# Redesigning a nanobody against ribonuclease VapC

On the ribonuclease VapC from Chloroflexota, this nanobody covers a largely helical surface where nonpolar side chains lie among arginines and glutamates.

Target sequence: MAGLTETLARHRLVGLDTAVFIYLLEDVPPYAALARSVLESIASGAVGGVTSALSLMELAVKPLRAGRADLADEYEARISGISNLLVAELDRTALRRAAEIRASYRLQPADALRVGACLRHGATAFLTNDRDFRRLDEIDVILLSDYLEHDGLIDDGQR

Starting nanobody: QVQLQESGGGLVQAGDSLRLSCAASGRTSRIAAIGWFRQAPGKEREFVAGINLIDGSTHYADFVKGRFTISRDNVKNTVYLQMNSLKPEDTAVYYCAADVLLGSSFKEEYFKYWGQGTQVTVSS

The two are predicted to dock like this:
């Protein structure tokens, strides 16, 4: 089985769910290393990336609740500064795309907005751990959980 | 894009202290973390201490056991490693390194920018 970043590199543009940033920022096992590898591949230009501006909103909530507007500002600046990562605005074209997705697949509004913003910019893959996105036909949904290494098993074709 | 310069190394006796400095220049606003690594002759390079510049958290290898303290001076764009109670085993070239992504982990492969290193020699 090809590795995650090798798989993503086959796509013109990869949409990122907010969870990818959370896994890295909060060092969440077992996904932190996968999230790091993906974001390094985007920053180096090996993979093109897009995420919805909703990611910035979602990442700001915890710092703002703690009275840390400075930390919320740092998260926004750092993510917006990642080379080759587009932070997609929710313009009317993105909103229409999200409405079409929600109508066809009954995703929750925030999920439809996340993937709709990415589709608006031509993403051909969407990286997430939320299995609900697998209902979509318009985009290749890639789960981080499918690329975890397993203890005691070395050969990827046998597991 | 980012340049790092270590200073403060030297020859000291066991039990002495040294303070290493890592001065950053270039696109310093992109630096998310600074880590100190060391390499003794014939050994693999190993993590010593690190600071996440986004949230201010500090991280230490187990062998440090409270002897070293990492700190920063944002005005000077400098990170310090205060090394107390030095042992001959601490003899190594010490490198500072920068991560310009998100700074949550101190694995060596995540650090893309490296200084030239400064020698610390601890005699018994």
């Amino acid at each position: 089985m090809a590795g995650l970043t090798e798989t993503l590199a086959r796509h013109r543009l990869v949409g990122l769910d907010t969870a990818v940033f959370i896994y890295l920022l909060e060092d969440v096992p077992p996904y932190a290393a996968l999230a790091r590898s993906v974001l390094e591949s985007i920053a180096s230009g090996a993979v093109g990336g897009v995420t919805s501006a909703l990611s910035l909103m979602e990442l700001a909530v915890k710092p703002l609740r703690a009275g840390r507007a400075d930390l919320a500002d740092e998260y926004e600046a750092r993510i917006s500064g990642i080379s080759n990562l587009l932070v997609a605005e929710l313009d009317r074209t993105a909103l229409r795309r999200a409405a079409e997705i929600r109508a066809s697949y009954r995703l929750q509004p925030a999920d439809a907005l996340r993937v709709g913003a990415c589709l608006r910019h031509g993403a051909t893959a969407f990286l997430t751990n939320d299995r609900d996105f697998r209902r979509l036909d318009e985009i290749d949904v890639i789960l981080l959980s499918d690329y975890l290494e397993h203890d005691g098993l070395i050969d990827d074709g046998q597991r | 894009q980012v340049q790092l310069q270590e200073s403060g190394g030297g020859l000291v006796q066991a039990g002495d202290s040294l303070r290493l400095s890592c001065a950053a220049s270039g696109r310093t606003s992109r630096i998310a973390a600074i880590g100190w690594f060391r390499q003794a002759p014939g050994k693999e390079r190993e993590f010593v201490a690190g600071i996440n510049l986004i949230d201010g958290s500090t991280h230490y290898a187990d062998f440090v056991k409270g002897r070293f303290t990492i700190s920063r001076d944002n005005v000077k764009n400098t990170v310090y490693l205060q090394m107390n109670s030095l042992k001959p085993e601490d003899t190594a070239v010490y490198y500072c390194a920068a991560d310009v992504l998100l700074g949550s982990s101190f694995k060596e492969e995540y650090f893309k920018y490296w200084g030239q290193g400064t020698q610390v020699t601890v005699s018994s």

Numbering runs sequentially along each chain, and mutations always refer to the binder. All structures and changes in binding are computed, reflecting how a predictive model judges each variant's interface, and none is measured.

Initially, the binder's CDR3 sets L101, L102 and S104 against target L24 and its neighbors, while its D99 forms a salt bridge with target R36 and Y110 rests against the same arginine. The CDR1 backbone hydrogen-bonds to target R78, and I54 in CDR2 meets target E74, Y75 and R78. Each variant is built on the running best and compared with it.

## L102F

L102F is predicted to be harmful. The original leucine, in CDR3, nestles against target L24 and L25, whereas with phenylalanine the model finds no reliable binding arrangement. Both side chains are hydrophobic, so shape is the likely problem: a rigid, flat ring may not fit where a smaller, branched chain does.

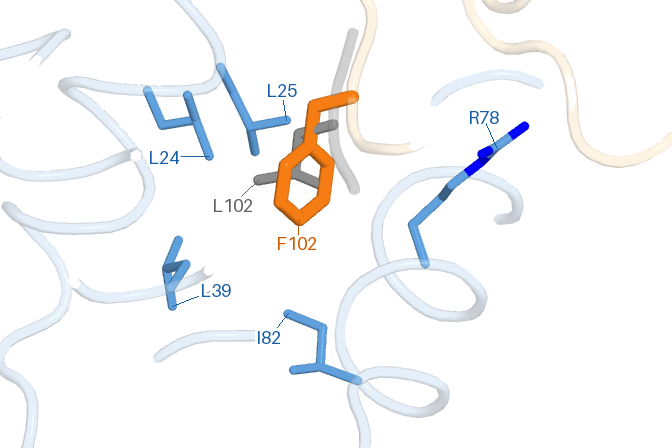
L102F beside target L24, L25, L39, R78 and I82, with the old side chain gray, the new one orange and target residues blue. These views use one predicted model apiece and draw its polar contacts as dashes; the text goes by what most predictions agree on, which may be fewer bonds.

## S29D + A32W + L101F

Together, S29D + A32W + L101F are predicted to be very helpful, and the variant becomes the running best. In CDR1, S29 and A32 only grazed target R78. Now D29 hydrogen-bonds to it through the backbone, and W32 lies against target L25, Y75 and R78. Tryptophan's broad ring suits both nonpolar neighbors and arginine's flat, charged end.

In CDR3, F101 keeps target R36, L39 and E40, exchanging L24 and I82 for A43. Binder L102 gains target R78 and I82, S104 shifts its hydrogen bond from the backbone of target L24 to that of L25, and I54 loses target Y75 and R78. No single mutation can be credited.

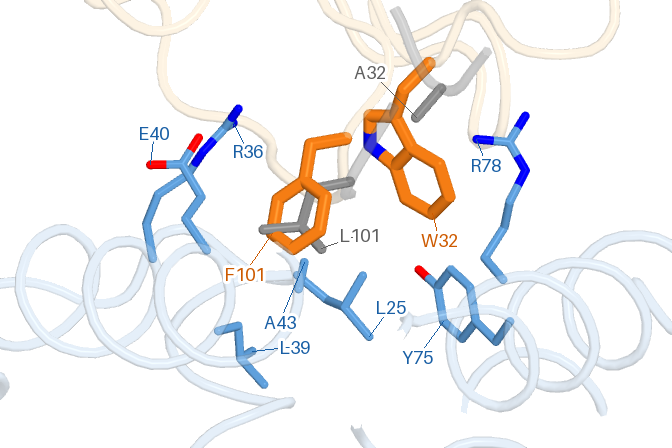
L101F and A32W with target L25, R36, L39, E40, A43, Y75 and R78.

## I54H + S105N + E109T + Y110L

The prediction for I54H + S105N + E109T + Y110L is very harmful, with no dependable complex. Binder S105 only brushed target D27, and E109 had no consistent partner. Suspicion falls more on I54, which lay against target E74, and Y110, whose ring rested on target R36.

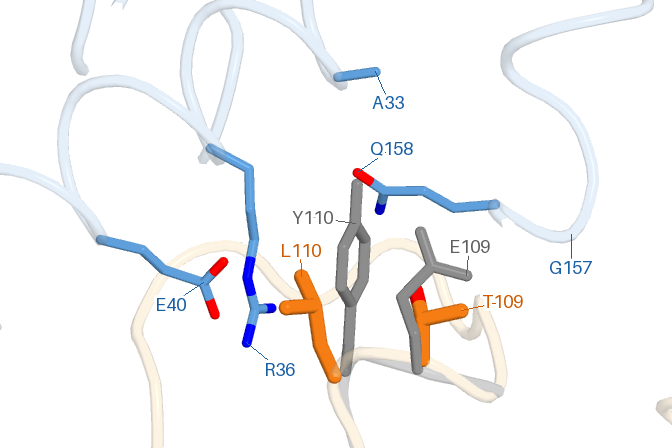
Y110L and E109T, laid onto the earlier design's pose, with target A33, R36, E40, G157 and Q158.

## I31W + D55Q + F101Y

I31W + D55Q + F101Y is also predicted to be very harmful, leaving the docking uncertain. Binder I31 was marginal to target R78, and D55 touched target L71. Tyrosine at 101 adds a hydroxyl that may be hard to accommodate near target L39 and A43, although tryptophan's bulk at 31 could equally be responsible.

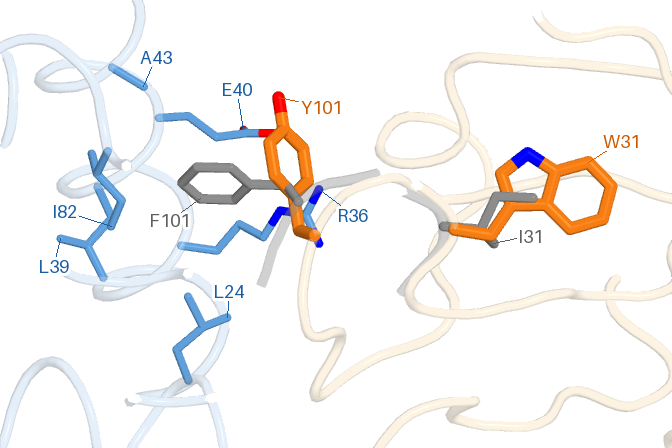
F101Y and I31W, overlaid on the earlier design's pose, with target L24, R36, L39, E40, A43 and I82.

## R30F + F101Y + E109P

With R30F + F101Y + E109P, the modelled effect is very harmful, and no clear binding mode emerges. The recurrence of F101Y adds to the doubt about its hydroxyl. However, binder R30 had a backbone hydrogen bond to target R78, and proline at 109 could distort CDR3.

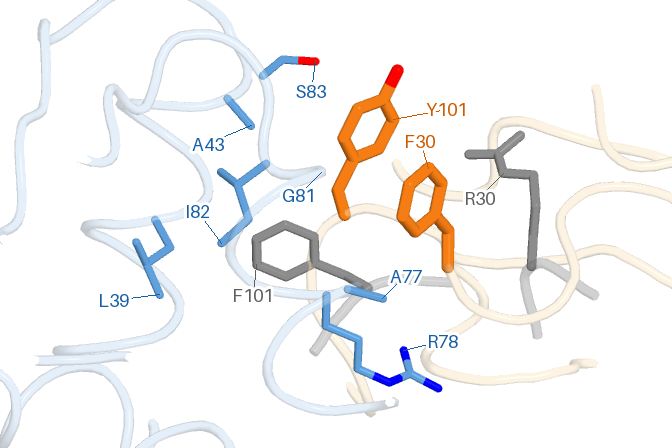
F101Y and R30F with target L39, A43, A77, R78, G81, I82 and S83.

## K107R

K107R is predicted to be harmless but brings no gain. This CDR3 position skims target A33 with either side chain, consistent with a peripheral site that tolerates one long, positive residue in place of another.

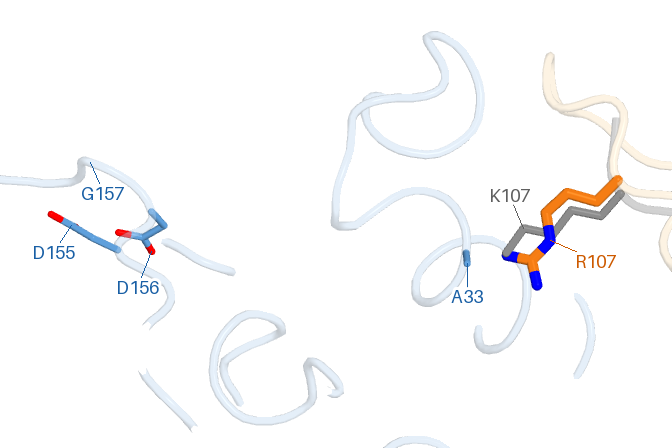
K107R with target A33, D155, D156 and G157.

## I54F + L102S + G103H + Y110L

The model rates I54F + L102S + G103H + Y110L very harmful and cannot place the binder with confidence. Serine is probably too small and polar to replace L102 among target L24, L25, R78 and I82. The variant also crowds a glycine position near target L24 and R36, and alters the side chains facing target E74 and R36.

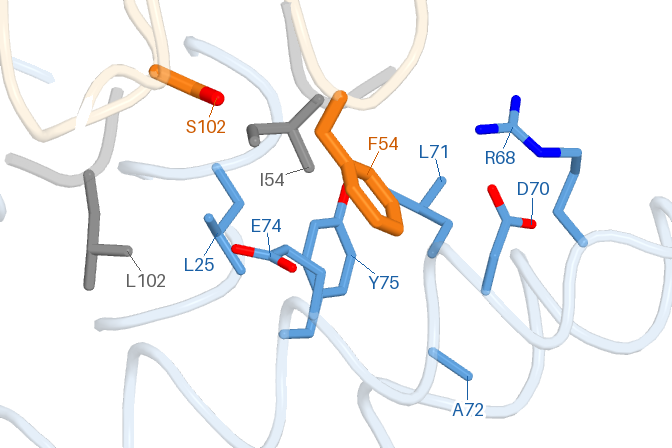
L102S and I54F, laid onto the earlier design's pose, with target L25, R68, D70, L71, A72, E74 and Y75.

## I31G + F101L + L102Q + Y110F

I31G + F101L + L102Q + Y110F is expected to be very harmful, yielding no trustworthy complex. Leucine at 101 was compatible with docking in the starting design. Likelier causes are the polar amide placed in L102's largely nonpolar site, a looser CDR1 with glycine, or the hydroxyl removed from Y110 beside target R36.

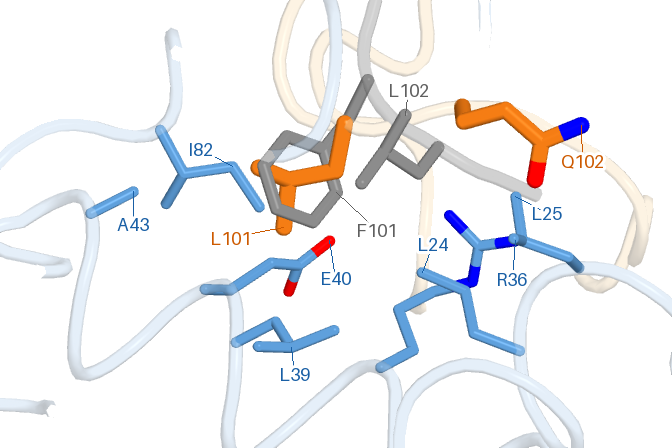
F101L and L102Q with target L24, L25, R36, L39, E40, A43 and I82.

## D29F + L102M + K107A + Y110F

For D29F + L102M + K107A + Y110F, the forecast is very harmful, with the binder's position unresolved. Methionine keeps 102 hydrophobic but lacks leucine's branching, and D29F removes a negative charge near target R78. Binder Y110 and the peripheral K107 change too, so the cause remains open.

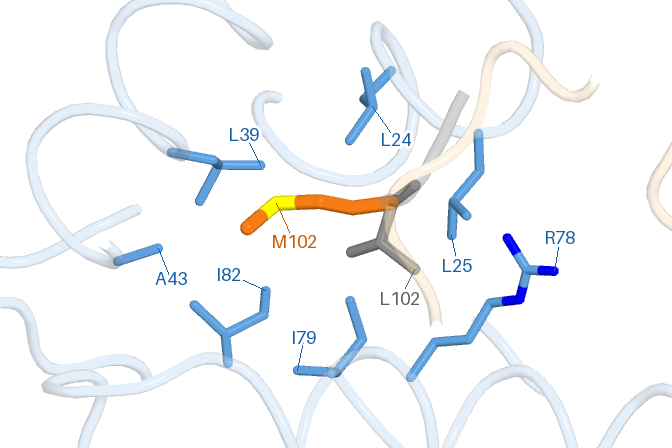
L102M with target L24, L25, L39, A43, R78, I79 and I82.

## D29S + W32I + L53R + S104T

D29S + W32I + L53R + S104T is predicted to be very harmful, and a well-defined interface is lost. Isoleucine probably cannot span target L25, Y75 and R78 as W32 did. The variant also restores the starting serine at 29, adds charge at the noncontacting position 53, and branches residue 104, which hydrogen-bonded to the backbone of target L25.

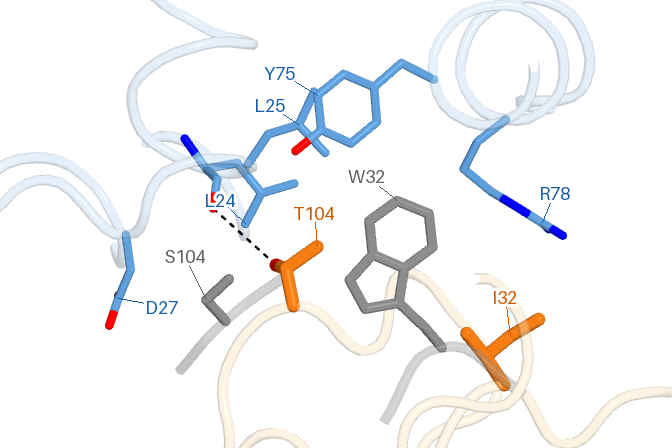
S104T and W32I with target L24, L25, D27, Y75 and R78.

## D55T

On its own, D55T is predicted to be helpful and becomes the running best. This CDR2 residue keeps its contact with target L71 and gains a backbone hydrogen bond to target R68, while binder F101 loses target A43. An uncharged side chain with a methyl group plausibly suits the neighboring leucine better than a carboxylate does.

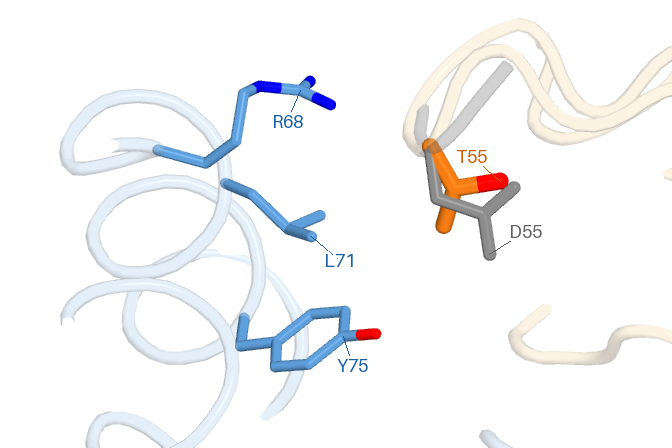
D55T with target R68, L71 and Y75.

## F101M + L102Q + S105A + Y110F

A very harmful effect is predicted for F101M + L102Q + S105A + Y110F, which gives no convincing pose. Binder S105 made little contact, but F101, L102 and Y110 together covered target L24, L25, R36, L39, E40 and R78. Losing a ring and adding polarity here may undermine the interface's core.

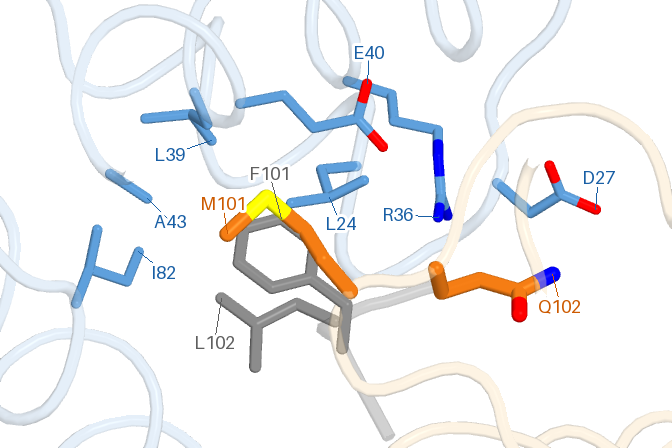
F101M and L102Q with target L24, D27, R36, L39, E40, A43 and I82.

## R30S + V100D + K107R

R30S + V100D + K107R comes out as harmless in the model, and the running best stands. Before and after, binder positions 30 and 100 only graze target R78, and 107 only grazes target A33. Aspartate near an arginine might seem attractive, but no salt bridge appears.

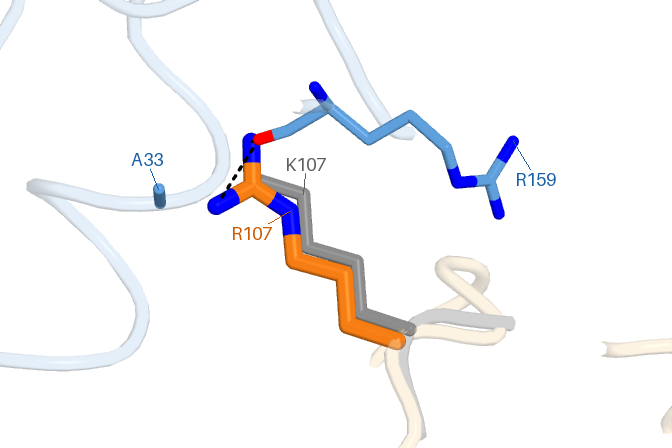
K107R with target A33 and R159.

## D29I + D99T + L102F + Y110M

D29I + D99T + L102F + Y110M is predicted to be very harmful, without a credible docked structure. L102F was already unfavorable alone. In addition, D99T removes the charge that paired with target R36, Y110M removes the ring beside it, and D29I removes an acid near target R78.

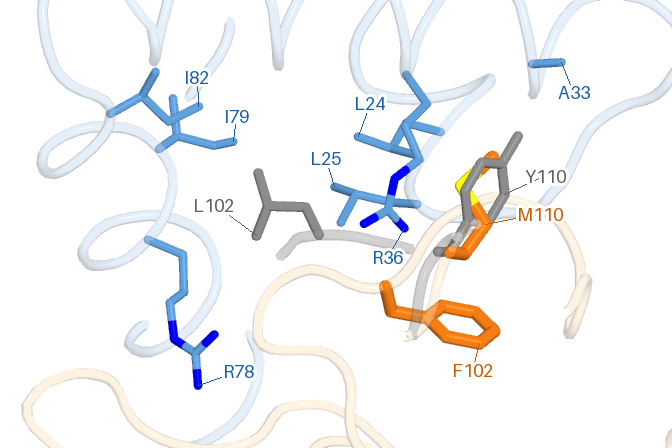
L102F and Y110M, overlaid on the earlier design's pose, with target L24, L25, A33, R36, R78, I79 and I82.

## R30S + A33T + V100D + S104N

The computed effect of R30S + A33T + V100D + S104N is helpful, making this the running best. Binder positions 30 and 100 remain marginal to target R78, and 33 has no consistent partner. Residue 104 gives up its hydrogen bond to target L25 and now only brushes target L24, L25 and D27.

The contacts do not explain the gain. R30S and V100D brought none alongside K107R, which hints at A33T, S104N or the combination, perhaps acting through loop shape.

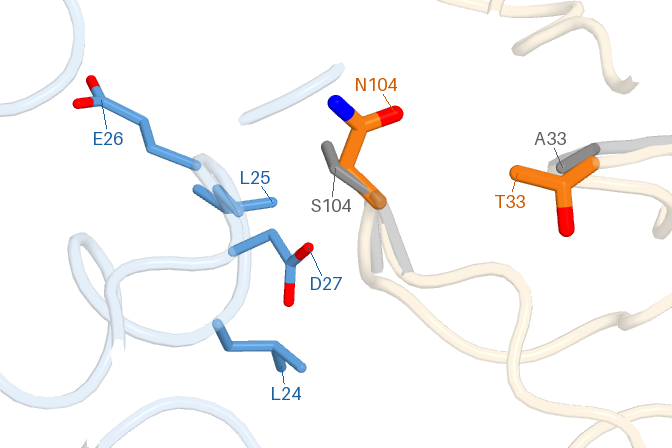
S104N and A33T with target L24, L25, E26 and D27.

## I31L

I31L is predicted to be harmless, with no net benefit, and is not kept. Binder residue 31 goes from glancing contact with target R78 to a backbone hydrogen bond, a reminder that an added bond need not improve a design.

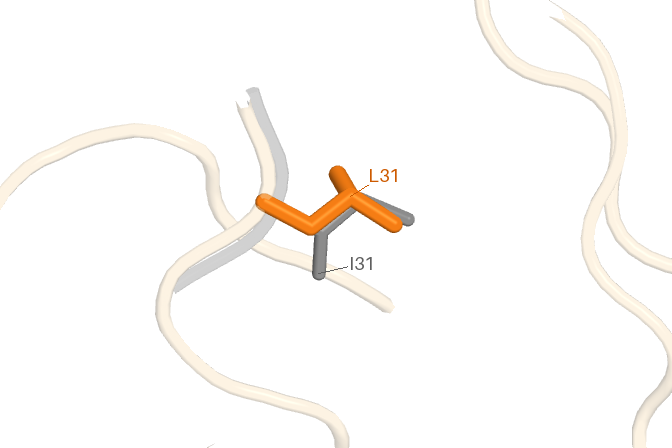
I31L, with no target residue close enough to be drawn.

## The final design

The best design carries S29D + R30S + A32W + A33T + D55T + V100D + L101F + S104N. Its interface is confidently modelled and predicted to be far better than the starting one.

Final nanobody: QVQLQESGGGLVQAGDSLRLSCAASGRTDSIWTIGWFRQAPGKEREFVAGINLITGSTHYADFVKGRFTISRDNVKNTVYLQMNSLKPEDTAVYYCAADDFLGNSFKEEYFKYWGQGTQVTVSS

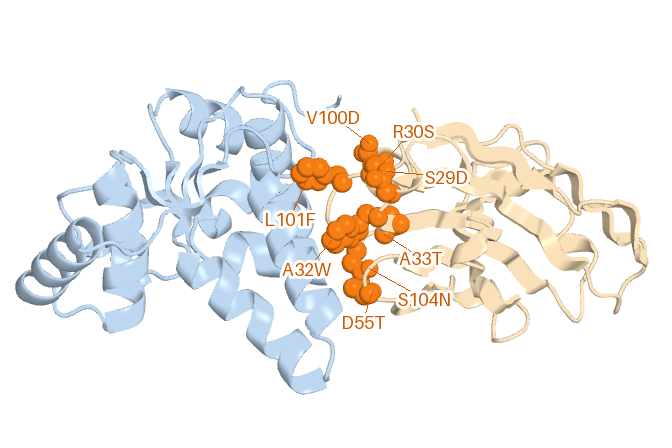
The final complex, with the target pale blue, the binder pale orange and side chains that differ from the start as orange spheres.

## What this target wants

The predictions favor a hydrophobic CDR3 core: leucine at 102 against target L24, L25, R78 and I82, and phenylalanine at 101 against target R36, L39 and E40. Target R36 is also met by an acid at binder position 99 and tyrosine at 110.

In CDR1, the favored design spreads tryptophan 32 over target E74, Y75 and R78, with aspartate 29 bonding to R78 through its backbone. In CDR2, it places isoleucine 54 against target E74 and threonine 55 against target L71, both backbones bonding to target R68. Binder positions 30, 31, 100 and 107 accept at least some substitutions.

The predictions argue most directly against phenylalanine at 102 and for threonine over aspartate at 55. They also discourage polar residues at 102, tyrosine at 101 and replacing W32, D99 or Y110, though these changes appear only alongside other mutations.